The target is a DUF1810 domain-containing protein from Hexamita inflata.

Target sequence: MFQVSHNIQQIIIDIKNELHTLDRFVVAQENKYKQVIRELKAGHKTSHWIWYIFPQLEQLGKTQKAKFYGIQNIEEAREYLQHPLLNQRLRECVQILNGLENKTAEFIFNGYPDDVKFHACMTLFSKAAEDNEVFVQALQKYFGGKEDKATLALLEAE

Starting minibinder sequence: MEEELEEEKRELERLIAQHAVALAFLMAALEAARERRSSSPPPPPRYYDYDDDLEFKITMQILTLRELIRILEEMEREERRRRRRR

Predicted structure:
Amino acid sequence: MFQVSHNIQQIIIDIKNELHTLDRFVVAQENKYKQVIRELKAGHKTSHWIWYIFPQLEQLGKTQKAKFYGIQNIEEAREYLQHPLLNQRLRECVQILNGLENKTAEFIFNGYPDDVKFHACMTLFSKAAEDNEVFVQALQKYFGGKEDKATLALLEAE
Amino acid sequence: MEEELEEEKRELERLIAQHAVALAFLMAALEAARERRSSSPPPPPRYYDYDDDLEFKITMQILTLRELIRILEEMEREERRRRRRR
């Protein structure tokens, strides 16, 4: 019994180390995505979903939750875009935002920190994507064409 | 040796059951919290968003369960391979 319990504890540790697959985004989004779309179309985020809808580089996160949903590096961002469901959803969300009129990122995302997380996300995926026009358009529309400096610094350090 | 592997399999099954019960509890707690919100004034400031913590914990339980089940299935496949060599 004690030896069996020790083996299971090692399995749990190994699982925690391997929980950073793209499935963490799929599972988090599964029962939330329709609400996310409604809020984005309304032009005002009213519930908590920024971490797994507009993910940023892990190193920018300060909490366990922010690091868990953090993108590890540019290669994982590319894998995210190769994932059929996640790519489709990210681009759908950004297309909705690019179509809004007379709203700022500050208003849509209720100011800091979520508008900064969105800025970081658009910067990251503008660098990761081969077809990056939708992300560049978001940077132009909401951030004056400026990229998030913290994200750029982290990508250059890779 | 074979008895040790069967005991490990049973302990994994017990762990899966424990996480499934924890998940069911968390899902019930989330539903109860949502019902209180729809019957009450708007929730307090975001600093103490109980629903947000529950959703994160639920995601962690789901991912853990999926991995535990995958490991169990691999153990069962290996057990069948060894028996067929007999």

Every structure and every verdict on binding here comes from computation, and none from experiment.

## L63F

Binder L63, on the second helix, rests against target L19, D23, R24 and V27. What happens when L63F puts an aromatic ring there?

The variant is predicted to bind worse than the starting design, which remains the current lead. It cannot be placed reliably on the target, so its contacts are unknown. Phenylalanine is hydrophobic like leucine, but its broad, rigid ring may not fit the same space.

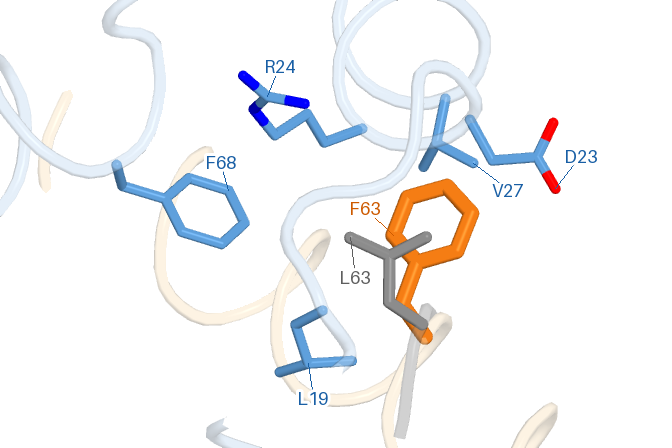
L63F, laid onto the earlier design's pose, with the old side chain gray, the new one orange and target L19, D23, R24, V27 and F68 blue. These views use one predicted model apiece and draw its polar contacts as dashes; the text follows the consensus of the predictions, so the two can differ.

## F56D

On the same helix, binder F56 lies against target Q64, K65, F68 and Y69. With a lysine nearby, how does the acidic replacement F56D fare?

It gives a poorer predicted binder, with no dependable position on the target. Any attraction to K65 probably fails to make up for losing a ring that covers the target's aromatic side chains.

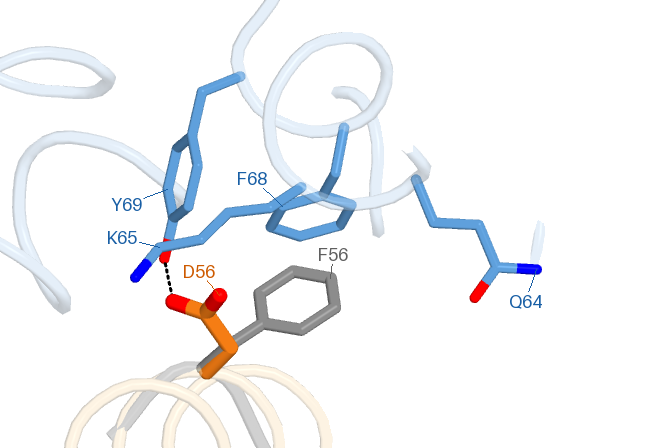
F56D with target Q64, K65, F68 and Y69.

## E8L

On the binder's first helix, E8 makes a hydrogen bond to target N7. What comes of E8L, whose side chain cannot make that bond?

This variant is expected to be a stronger binder and becomes the current lead. The leucine touches target N7, I8 and I11. Covering the isoleucines with a hydrophobic side chain is probably worth more than a hydrogen bond for which water competes.

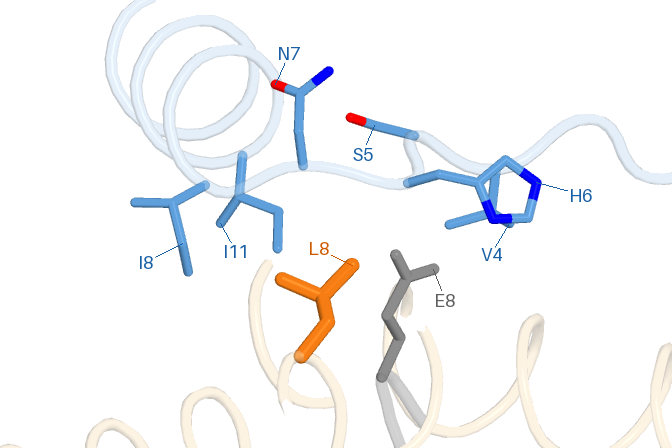
E8L with target V4, S5, H6, N7, I8 and I11.

## F56S

Return to binder F56 and its neighbors, target Q64, K65, F68 and Y69. What does the small, uncharged serine of F56S do here?

The variant is predicted to bind far worse than the current lead, and its placement is uncertain. Since serine is neutral, charge cannot be the whole story at this position. The missing ring is the likelier cause.

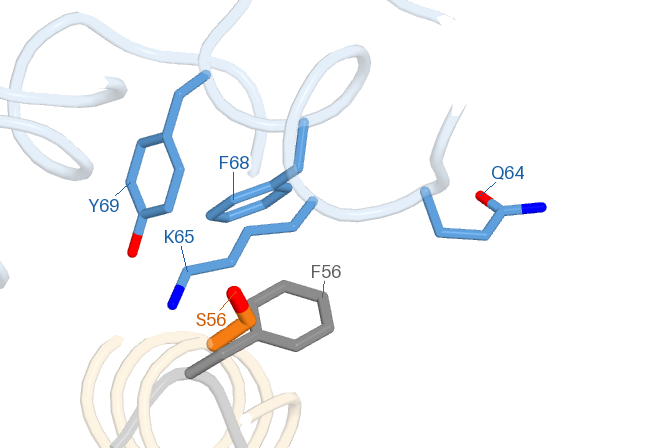
F56S with target Q64, K65, F68 and Y69.

## L63M and L68P

Binder L63 meets target L19, D23, R24 and V27, while binder L68, further along the helix, touches target I15. What follows when L63M and L68P come together?

The result is a far poorer predicted binder, with no trustworthy model of the complex. Proline lacks the backbone NH that a helix uses for hydrogen bonding, so it is a natural suspect. Methionine may also fit less well than leucine, however, and this variant cannot separate the effects.

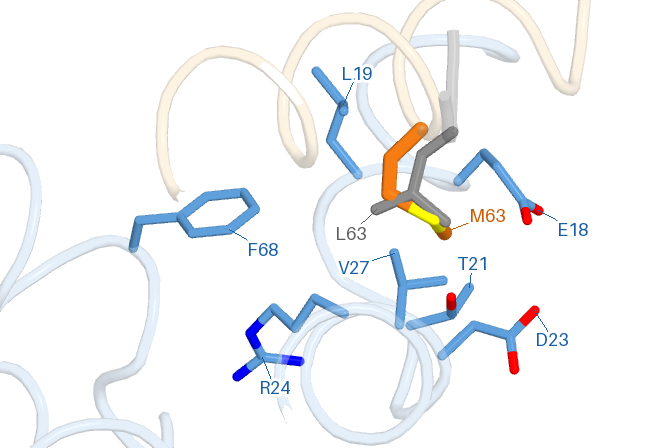
L63M, laid onto the earlier design's pose, with target E18, L19, T21, D23, R24, V27 and F68.

## E67H

Binder E67 touches target I15 and E18, which brings negative charges close together. Does E67H change the picture?

The variant is predicted to bind about as well as the current lead, and is not kept. Histidine retains those neighbors and adds target D14, while binder L8 loses touch with target I11. Relief from repulsion may be offset by that loss, or the repulsion may cost little to begin with.

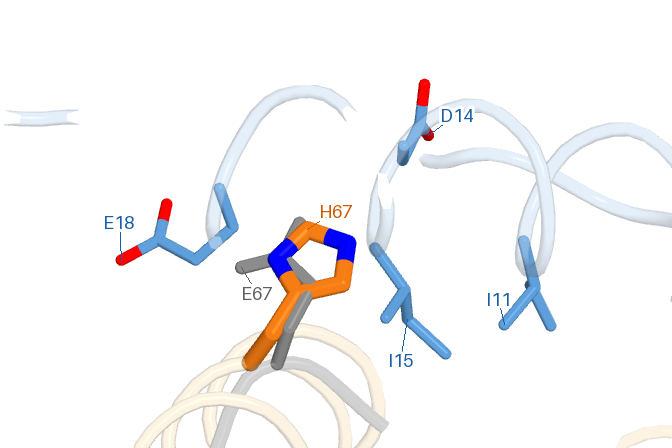
E67H with target I11, D14, I15 and E18.

## T59K

Binder T59, about a helical turn from both F56 and L63, sits against target V27. How does the long, positive side chain of T59K suit this spot?

This variant is expected to be a much weaker binder. No reliable arrangement of the two proteins emerges. Lysine may be too long for the space beside the valine, and burying its charge would add to the cost.

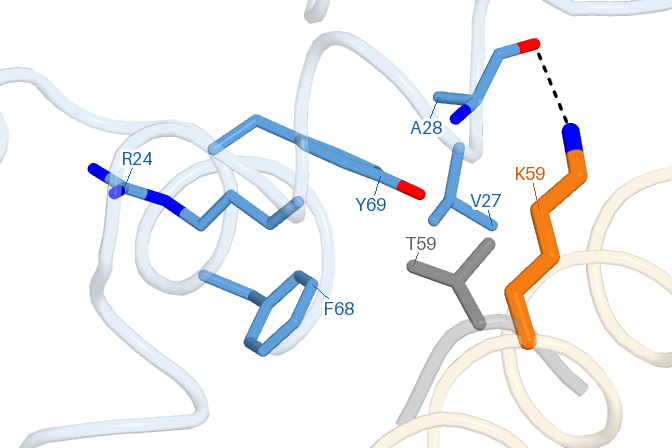
T59K with target R24, V27, A28, F68 and Y69.

## M60K

Next door, binder M60 leans on target F68. What does lysine do here, in M60K?

It makes a better predicted binder, and the variant takes over as the current lead. K60 keeps the contact with target F68 and also reaches L19, while binder E67 gains a contact with target D14. Lysine's hydrocarbon stem can plausibly lie along hydrophobic residues while its charged tip stays in water.

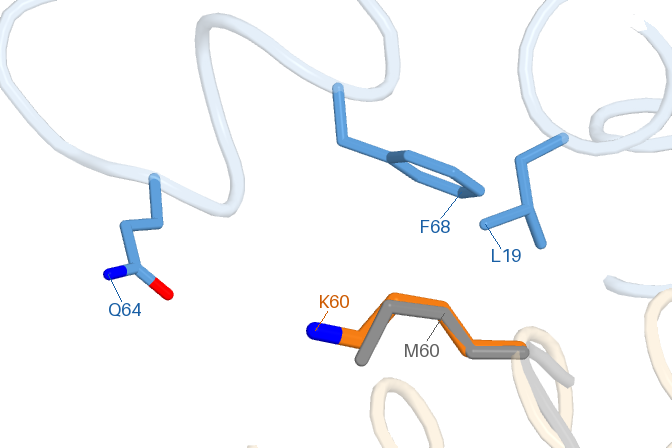
M60K with target L19, Q64 and F68.

## L15M and D51E

In the current lead, neither binder L15 on the first helix nor D51 on the second has a consistent target contact. Do the conservative replacements L15M and D51E matter?

Together they are predicted to bind better, and both are carried forward. M15 only grazes target I11 and I15, and E51 has no lasting partner. Elsewhere, binder E11 gains contact with target I8 and binder D52 hydrogen-bonds to target H48, while binder F56 loses target Y69. These shifts do not clearly explain the gain, and neither replacement can take the credit alone.

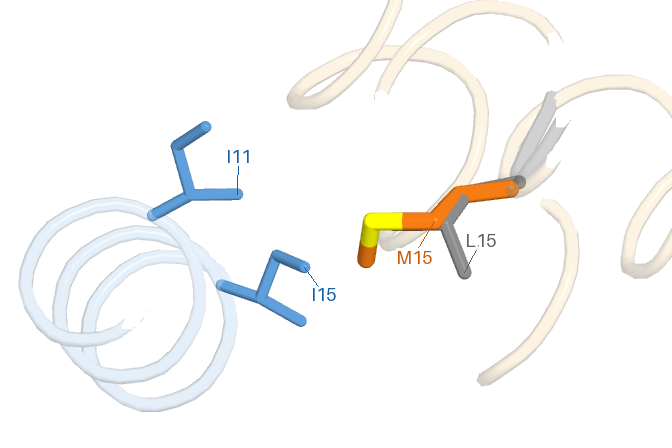
L15M with target I11 and I15.

## T59L

Binder T59 again has target V27 as its partner. What happens with T59L, which sets a hydrophobic side chain against that valine?

The variant is predicted to bind far worse. Leucine reaches target A28 and F68 as well as V27, and binder F56 regains target Y69. But binder D52 loses its contact with target W51 and its salt bridge to K65, and binder K60 loses target L19. Lysine and leucine are both larger than threonine, which suggests that extra bulk here disturbs how the helix sits.

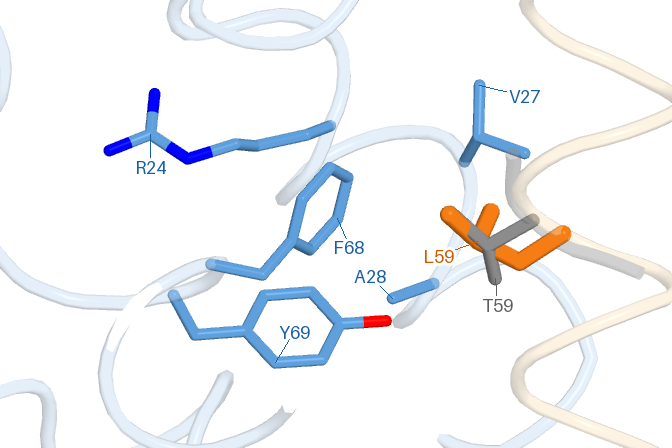
T59L with target R24, V27, A28, F68 and Y69.

## F56E

Binder F56 now contacts target Q64, K65 and F68. Glutamate reaches further than aspartate or serine, so what does F56E bring?

A much weaker binder is expected, and where it would sit is unclear. Short or long, charged or neutral, the polar replacements all point to the same inference: this patch favors a large nonpolar surface.

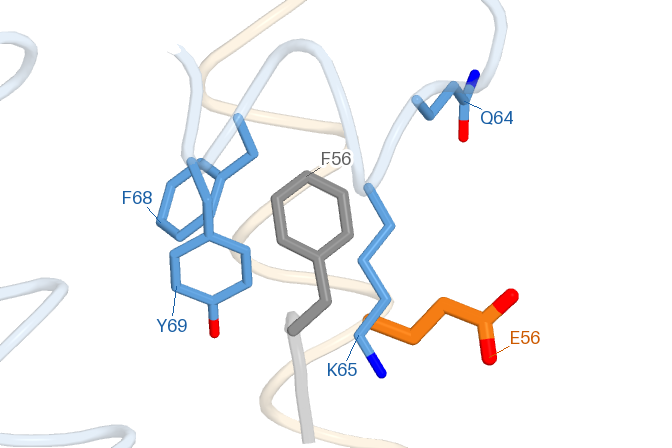
F56E with target Q64, K65, F68 and Y69.

## D52S

Early in the second helix, binder D52 touches target H48 and W51, with a hydrogen bond to H48 and a salt bridge to K65. What is the effect of D52S?

The variant is a better predicted binder and becomes the current lead. Serine gives up target H48, stays against W51 and hydrogen-bonds to K65, while binder D53 takes up a salt bridge with that lysine. The target's charge thus still has a partner, and a small neutral residue may sit more comfortably beside the tryptophan.

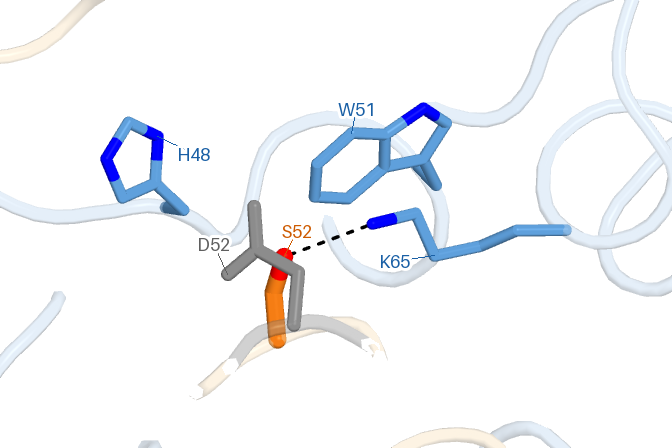
D52S with target H48, W51 and K65.

## P45E

In the loop between the binder's helices, P45 touches target N110 and hydrogen-bonds through its backbone to H48. How does the more flexible, charged residue of P45E compare?

Predicted binding is essentially unchanged, and the current lead stands. Glutamate makes only a glancing contact with target H48. The proline's contacts appear to contribute little.

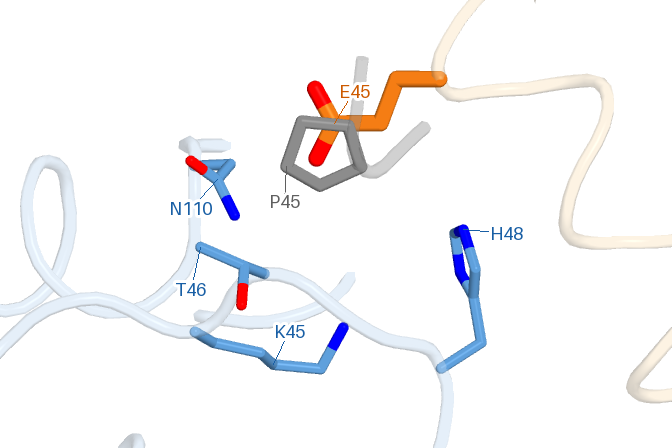
P45E with target K45, T46, H48 and N110.

## I71S

Further down the second helix, binder I71 rests on target I11. What does I71S, small and polar, do at this position?

The variant is expected to be a far weaker binder. Serine has no consistent contact with the target. Binder L12 picks up target I11, and binder L8 loses target H6. The isoleucine probably supplies hydrophobic cover that serine is too short and polar to provide.

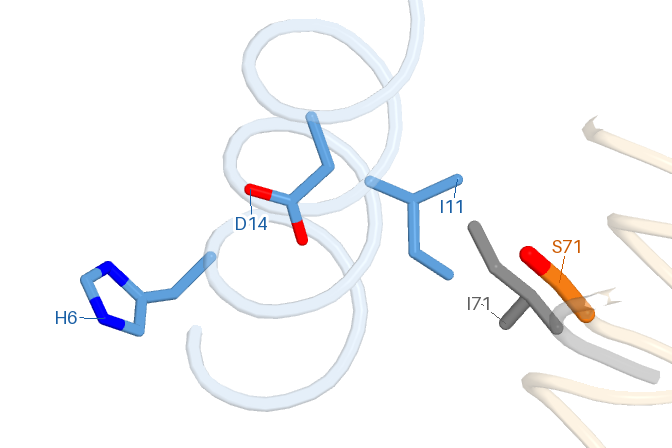
I71S with target H6, I11 and D14.

## K9I and T64K

Binder K9, on the first helix, has no regular target partner, while T64, on the second, touches target I15. How do K9I and T64K fare together?

The variant is predicted to bind far worse. I9 stays clear of the target, and K64 touches target I15 and L19. Meanwhile binder L8 loses target H6, binder E11 loses target I8, and binder L63 loses target V27. A long, charged residue at 64 may unsettle the fit, though a contribution from K9I cannot be excluded.

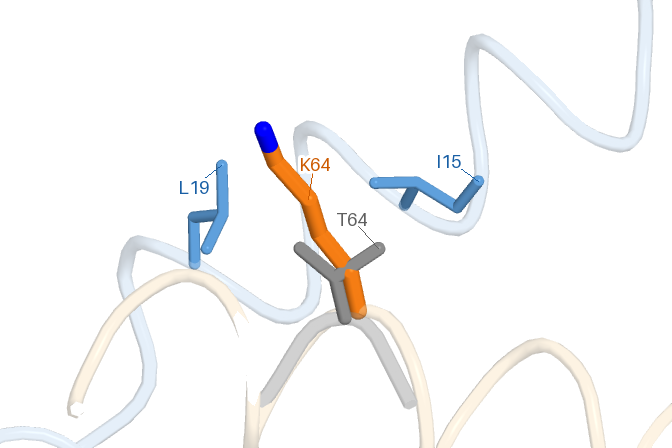
T64K with target I15 and L19.

## What this target wants from a binder

The best design overall carries E8L, L15M, D51E, D52S and M60K. It is predicted to bind far better than the starting design, and its interface is modelled with confidence.

Final sequence: MEEELEELKRELERMIAQHAVALAFLMAALEAARERRSSSPPPPPRYYDYESDLEFKITKQILTLRELIRILEEMEREERRRRRRR

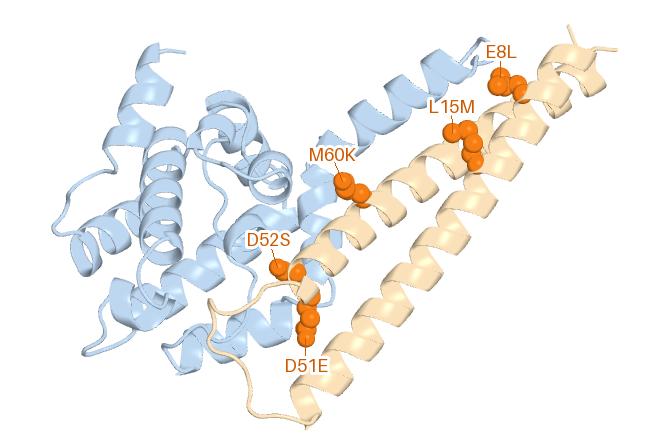
The final complex, with the target pale blue, the binder pale orange and the side chains that differ from the start as orange spheres.

The predictions favor an interface carried mainly by the binder's second helix. They prefer phenylalanine at 56 against target Q64, K65, F68 and Y69, a compact threonine at 59 against target V27 and F68, and leucine at 63 against target L19, D23, R24 and V27. The target's I8, I11 and I15 call for nonpolar cover, supplied chiefly by binder L8, L68 and I71, although L68 is never changed alone.

Polar groups are favored where they can find a partner or, presumably, reach water. Binder K60 lies along target L19 and F68, and binder S52 and D53 share target K65. Binder E55 pairs with target K32, a salt bridge that no variant tests. Binder positions 45 and 67 tolerate the replacements tried.

The predictions argue against polar residues at binder 56, serine at 71, larger side chains at 59 and an aromatic ring at 63. Proline at 68 and lysine at 64 also deserve caution, though each appears only alongside another replacement.